# Side-chain swaps in a minibinder against NuoE

The target was NuoE, a subunit of bacterial NADH-quinone oxidoreductase, also known as respiratory complex I. Its site was a largely helical surface, rich in aromatic and aliphatic side chains and bordered by loops.

Target sequence: MRWADSITKEEWEKIDQVIARYKGRHGVLIPVLKEVQDICGYLPQKVQHRIAEGLNLSSSQVYGVVSFYAFFTLVPRGKYVIRVCLGTACYVRGSKQILDNLQRELDVEVGGITKDRKFSLEAVRCLGACGLAPVMVIGHDTHGMLDPGKAIEIVRSYP

Starting minibinder, 87 residues: GPEEEYYRKLPKARRAIVKIMFKNRDVKSKEEMLEILRKNKDIRDFLSDEKIKLFAAVVYLIVSDPDEYENFKKVFKPKIEYLLKNQ

Computed backbone of the complex, before any changes:
């Protein structure tokens, strides 16, 4: 299994584009962090340092806002955590459509919890099961070769 | 257990911070904001004092800058609505 735990070249390019778009403006940290998190799913120290450098801010100021942002993006975990892979192989094979359908059918946004607190829905970059793309994991269960119909059927089979 | 306390305490701490941000736009320093956050039981019950100090600086920055304040509200609009409706 392969874990992709680093920011890709394509993601760095997109991050730099976000930083450049906001450079020289006031009140931009929250929007920048949101857009960067949308690109790569998390805000590791290397990304924080890039943002601080690009916006001419201190690393401690960026760390504070990142910590505050994470506080508002964390959710209580549901009984089961659904992790949908948006890594390159899964994305090309339609994982975005799977994620969109799950959000609609479960009435939950990515990063959220269903009303009955049964499921948390997450998007992740790599689950280490590239040969099974598109992939999602529910708890400890890996489910591969998905399409939107199969994915929601599997989710609804959980007690 | 620790998991049940996390689920119970997190929404309370978030709601408390949002309410403080909306009610305290005229706070004149991060030190004043720190004391406001420290006095709140729901915040103390979830966050360490080190985190409260860090957040006081951030909350003050956001509430004292009209552009950051509006962008905070815009970015977190669904979350804010959820917190205020779901008690």
């Amino acid at each position: 299994m392969r874990w992709a735990d680093s920011i890709t070249k394509e993601e760095w390019e997109k991050i730099d584009q976000v930083i450049a778009r906001y450079k020289g403006r006031h009140g931009v940290l929250i929007p920048v962090l949101k857009e960067v998190q949308d690109i790569c799913g998390y805000l590791p120290q290397k990304v924080q340092h890039r943002i601080a450098e690009g916006l001419n801010l201190s690393s401690s100021q960026v760390y504070g806002v990142v910590s505050f942002y994470a506080f508002f993006t964390l959710v209580p975990r549901g009984k089961y955590v659904i992790r949908v892979c948006l890594g390159t192989a899964c994305y090309v094979r339609g994982s975005k459509q799977i994620l969109d359908n799950l959000q609609r059918e479960l009435d939950v946004e990515v990063g959220g919890i269903t009303k009955d607190r049964k499921f948390s829905l997450e998007a992740v970059r790599c689950l280490g099961a590239c040969g099974l793309a598109p992939v999602m994991v529910i708890g400890h269960d890996t489910h591969g070769m998905l399409d939107p119909g199969k994915a929601i059927e599997i989710v609804r089979s959980y007690p | 257990g620790p998991e049940e306390e996390y689920y119970r305490k997190l929404p309370k701490a978030r709601r408390a911070i949002v309410k403080i941000m909306f009610k305290n736009r005229d706070v004149k320093s991060k030190e004043e904001m720190l004391e406001i956050l420290r006095k709140n039981k729901d915040i103390r019950d979830f966050l360490s004092d080190e985190k409260i100090k860090l957040f006081a600086a951030v909350v003050y920055l956001i509430v004292s800058d009209p552009d950051e304040y509006e962008n905070f509200k815009k970015v977190f609009k669904p979350k804010i609505e959820y917190l205020l409706k779901n008690q």

Every structure and outcome here was computed, and none came from a binding experiment. Each round made one swap in the running best and compared the variant with it.

## Round 1: p.Leu47Tyr

The swap p.Leu47Tyr, in a binder loop, gave a poorer predicted binder and was dropped. Tyrosine touched target Phe71 as leucine had, but binder Leu10 and Ala13 lost that ring, and binder Arg14 lost target Phe72. The bulkier side chain may have disturbed the neighbouring packing, outweighing new contacts with target Leu29 and Ile30.

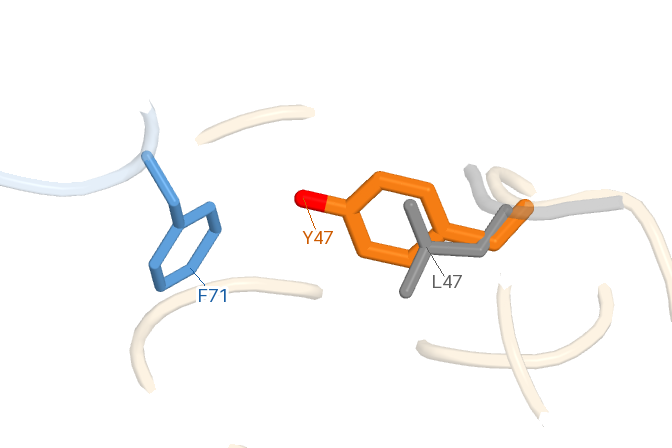
The swap p.Leu47Tyr beside target Phe71, with the old binder laid onto the new pose, the old side chain gray, the new one orange and the target blue. In every panel, a dashed line is a polar contact in that particular model; the discussion ignores those that don't recur across predictions.

## Round 2: p.Val59Leu

In binder helix 4, p.Val59Leu left the prediction about level, so valine stayed. Either residue rested against target Phe68, while binder Met21 lost its contact with that ring in the variant. The extra carbon apparently redistributed the packing without improving it.

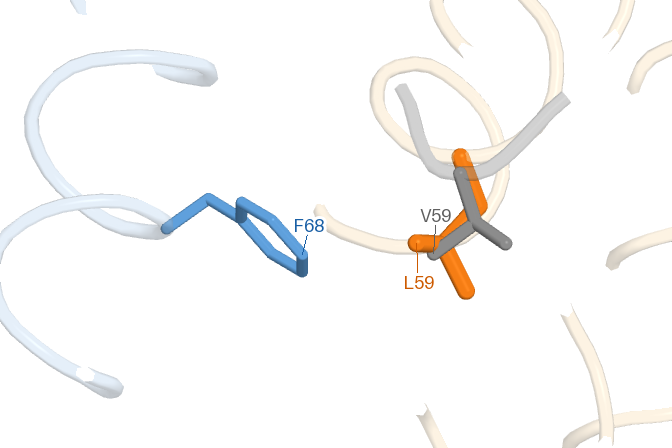
The swap p.Val59Leu next to target Phe68.

## Round 3: p.Arg14Gln

With p.Arg14Gln in binder helix 1, the design came out ahead in the prediction and became the running best. Glutamine preserved arginine's hydrogen bonds to the backbone of target Phe71 and Leu74, along with its packing against target Phe71 and Phe72. Binder Lys79 also gained a hydrogen bond to the target Leu74 backbone. A shorter, neutral donor may be cheaper to bury beside aromatic rings than a charged one.

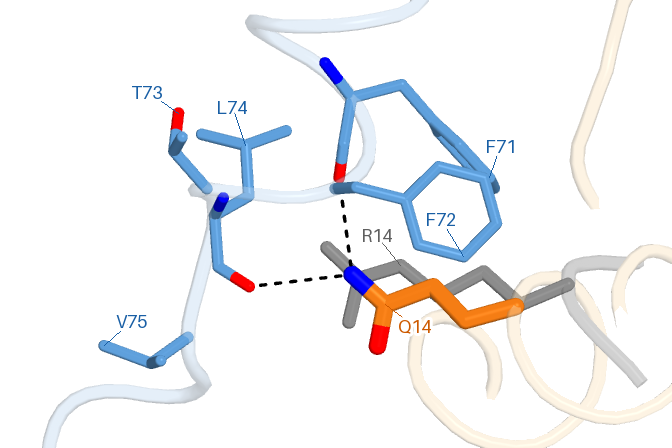
The swap p.Arg14Gln with the target stretch from Phe71 to Val75.

## Round 4: p.Asp67Glu

The p.Asp67Glu variant, altered in binder helix 5, was superior by the score and was carried forward. Both acids lay against target His26, and the new contacts arose nearby. Binder Asp65 formed hydrogen bonds to target His26 and the Gly27 backbone, while binder Glu68 settled against target Leu29. The longer side chain may have let this segment sit more comfortably on the target loop.

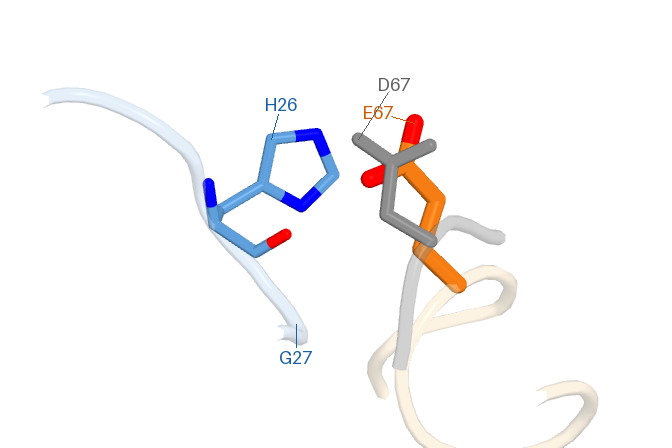
The swap p.Asp67Glu near target His26 and Gly27.

## Round 5: p.Asp65Asn

The binder loop swap p.Asp65Asn came out behind in the prediction and was set aside. Where aspartate had hydrogen-bonded to target His26 and Gly27, asparagine only grazed them. Binder Gln14 also lost its bond to target Leu74, and binder Glu68 lost contact with target Ile30. Since the two side chains are similar in size, the carboxylate's charge or its ability to accept hydrogen bonds probably mattered.

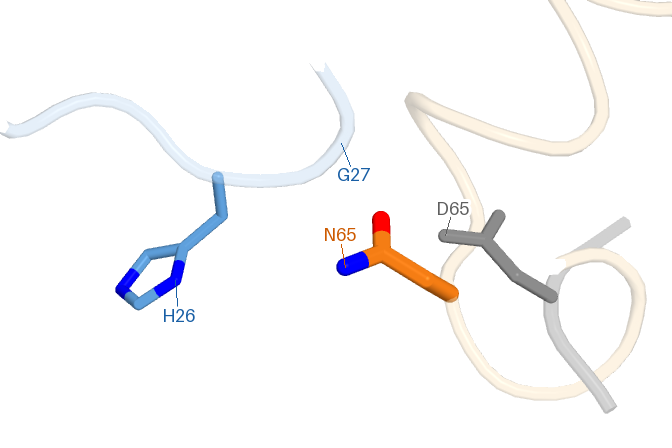
Target His26 and Gly27 beside p.Asp65Asn.

## Round 6: p.Ala13Asp

Introducing p.Ala13Asp into binder helix 1 made the design inferior by the score, and alanine was retained. Aspartate pressed against target Phe71, which alanine had only brushed, and the pose shifted. Binder Lys79 and Leu83 reached target Phe72, but binder Tyr7 left target Pro76 and Arg77, and binder Leu10 left target Leu74. A negative charge was probably ill suited to this nonpolar patch.

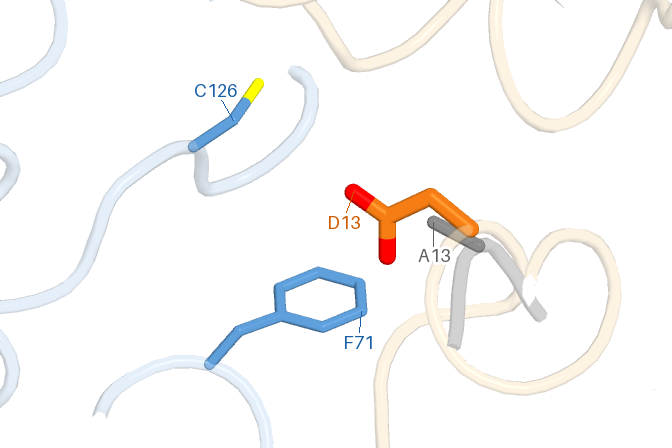
The swap p.Ala13Asp with target Phe71 and Cys126, the old binder laid onto the new pose.

## Round 7: p.Ile17Lys

Also in helix 1, p.Ile17Lys produced a far poorer predicted binder and was discarded. Isoleucine had nestled among target Phe68, Phe71 and Phe72. The lysine variant could not be placed reliably on the target, so its contacts were unknown. The cost of burying a charge among those rings was a plausible cause.

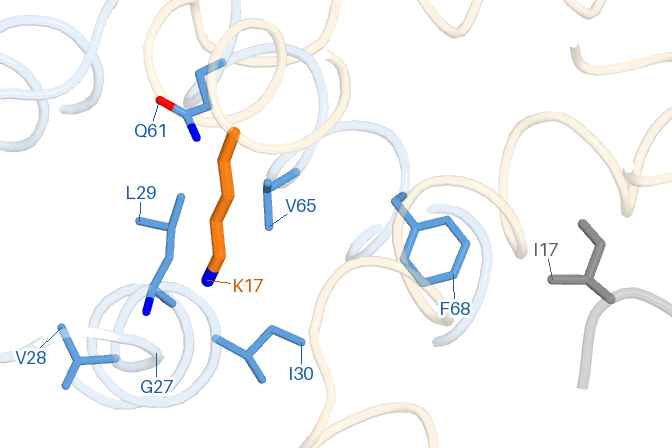
The p.Ile17Lys variant laid onto the earlier design's pose, with target residues including Ile30, Val65 and Phe68.

## Round 8: p.Phe76Tyr

After p.Phe76Tyr in binder helix 5, the design came out far behind in the prediction, so phenylalanine remained. Tyrosine still met target Tyr69 and Phe72 and added a hydrogen bond to the Tyr69 backbone, but it lost target Thr73. This modest change in contacts hardly explained so large a drop. Perhaps the hydroxyl crowded the site, or cost more to strip of water than its bond repaid.

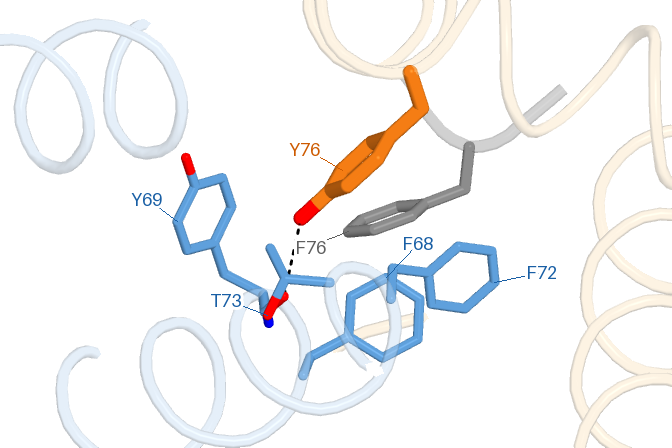
The swap p.Phe76Tyr among target Phe68, Tyr69, Phe72 and Thr73.

## Round 9: p.Phe55Leu

The helix 4 swap p.Phe55Leu was inferior by the score and went no further. The binder's phenylalanine had spanned target Ser67, Phe68 and Phe71, whereas leucine reached only Phe68. Binder Ile17, Leu47 and Leu54 lost contacts too, suggesting that the broad ring supported the packing around it.

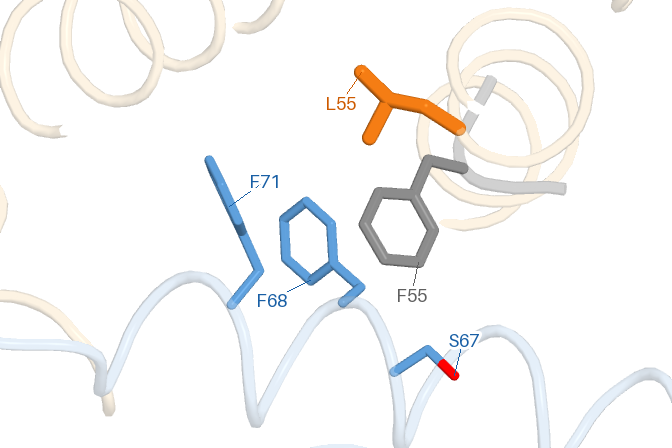
Target Ser67, Phe68 and Phe71 around p.Phe55Leu.

## Round 10: p.Leu10Val

The prediction scarcely moved with p.Leu10Val in binder helix 1, and the running best stood. Valine kept leucine's contact with target Leu74 but not with target Phe71, which binder Ala13 now touched. Binder Phe76 also lost target Thr73. The neighbouring alanine may have partly compensated for the shorter side chain.

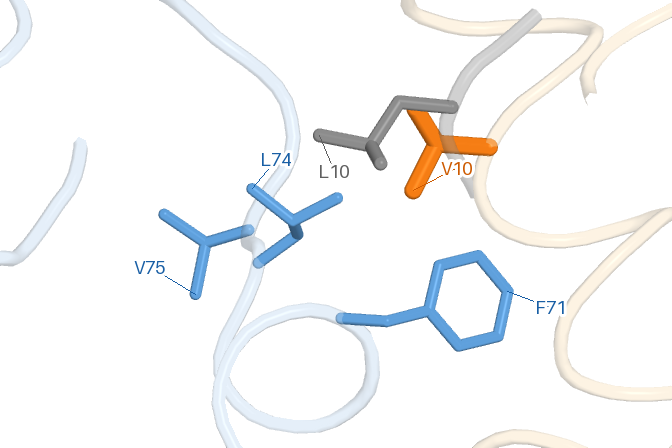
The swap p.Leu10Val with target Phe71, Leu74 and Val75.

## Round 11: p.Tyr7Phe

Removing a hydroxyl in binder helix 1 through p.Tyr7Phe gave a comparable predicted binder, which was not adopted. The ring stayed against target Pro76 but no longer met target Arg77. Neither the hydroxyl nor that contact appeared to contribute much.

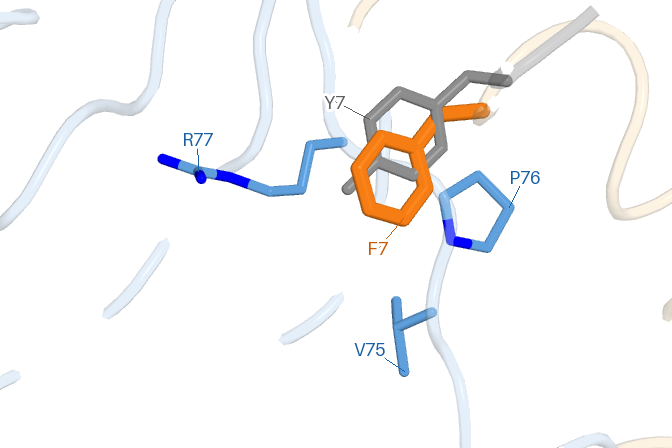
The swap p.Tyr7Phe alongside target Val75, Pro76 and Arg77.

## Round 12: p.Tyr7Ile

At the same position, p.Tyr7Ile was roughly equal by the score, so tyrosine stayed. Isoleucine held target Pro76 and Arg77 and added target Gly78 and Arg117. Elsewhere, binder Lys79 gained target Phe72, and binder Phe76 lost target Thr73. An aromatic ring seemed unnecessary here, and wider contact brought no predicted benefit.

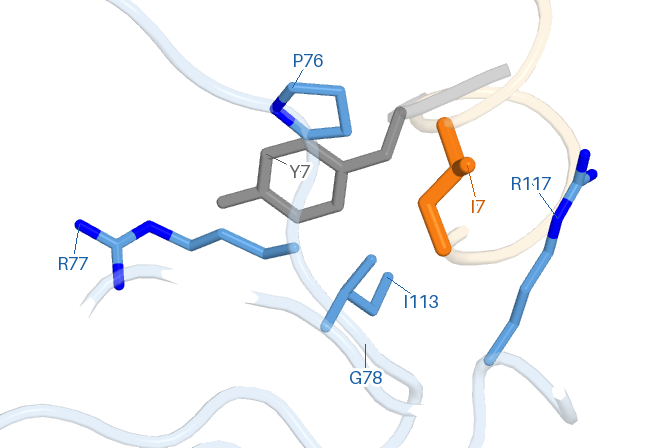
The swap p.Tyr7Ile with target Pro76, Arg77, Gly78 and Arg117, the old binder laid onto the new pose.

## Round 13: p.Glu68Trp

In binder helix 5, p.Glu68Trp yielded a better predicted binder, which became the running best. Glutamate's hydrogen bonds to the backbone of target Val28, Leu29 and Ile30 disappeared, but tryptophan still covered target Gly27, Leu29 and Ile30 and extended to Val65. Binder Val75 gained target Pro31, while binder Asp65 leaned against target His26 and lost its bond to Gly27. Burying nonpolar surface under the large indole probably outweighed the lost hydrogen bonds.

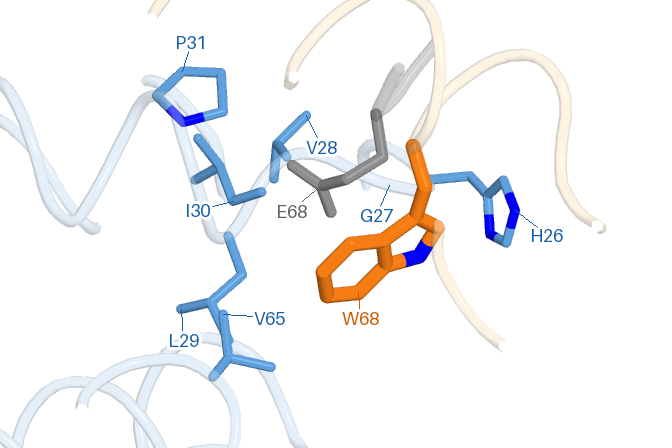
The swap p.Glu68Trp with target His26 through Pro31 and Val65.

## Round 14: p.Ile17Ala

Shortening a helix 1 side chain by p.Ile17Ala made little difference to the prediction, and the binder kept isoleucine. Alanine touched target Phe72 but fell short of target Phe68 and Phe71. The contacts did not explain this tolerance, though it suggested that lysine's earlier penalty came from its charge or length more than from losing isoleucine.

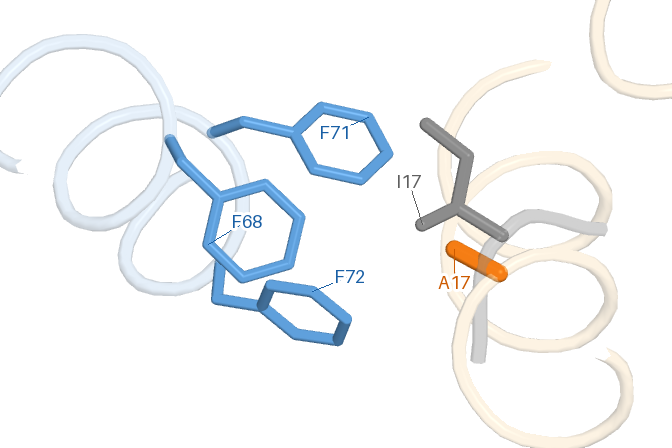
Target Phe68, Phe71 and Phe72 around p.Ile17Ala.

## Round 15: p.Ala13Tyr

The helix 1 swap p.Ala13Tyr finished about even in the prediction and was not kept. Alanine had contacted target Phe71, whereas tyrosine merely skimmed target Phe68 and Phe71. Binder Gln14 and Ile17 lost their packing against Phe71, but binder Lys51 reached it. Target Phe72 gained a backbone hydrogen bond from binder Gln14 and a contact from binder Leu83. These changes may have cancelled out, and the tolerance of bulk pointed to charge as aspartate's earlier problem.

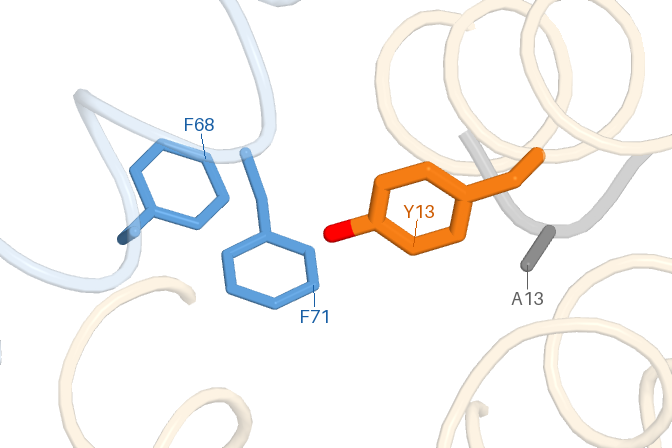
The swap p.Ala13Tyr beside target Phe68 and Phe71.

## The design with p.Arg14Gln, p.Asp67Glu and p.Glu68Trp

The best design overall combined these three swaps. It was a far better predicted binder than the start, with a confidently modelled interface.

Final sequence: GPEEEYYRKLPKAQRAIVKIMFKNRDVKSKEEMLEILRKNKDIRDFLSDEKIKLFAAVVYLIVSDPEWYENFKKVFKPKIEYLLKNQ

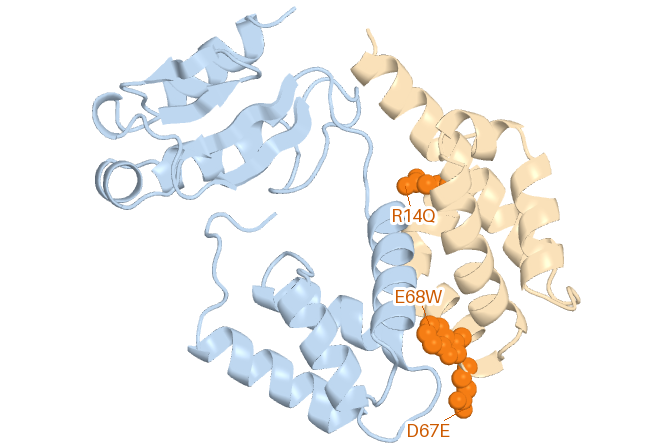
The final complex, with the target pale blue, the binder pale orange and the side chains that differ from the start as orange spheres.

## What the predictions favored against NuoE

The modelled interface centred on a nonpolar cover for target Phe68, Phe71 and Phe72. The predictions favored phenylalanine over leucine at binder position 55, and strongly over tyrosine at position 76. They also preferred a large aromatic, tryptophan, to glutamate at binder position 68, facing target Leu29, Ile30 and Val65.

Around this core, the favored polar residues were a neutral glutamine at binder position 14, bonding to the target backbone, and the acids Asp65 and Glu67 beside target His26. Binder positions 7, 10 and 59 accepted the other hydrophobic residues tried, without predicted gain.

The predictions argued against placing charge near the target's phenylalanines, as with aspartate at binder position 13 or lysine at 17, although both positions tolerated a change in size. They also disfavored tyrosine at binder position 47 and asparagine at 65. Suiting each side chain to its surroundings appeared to matter more than adding hydrogen bonds or contacts.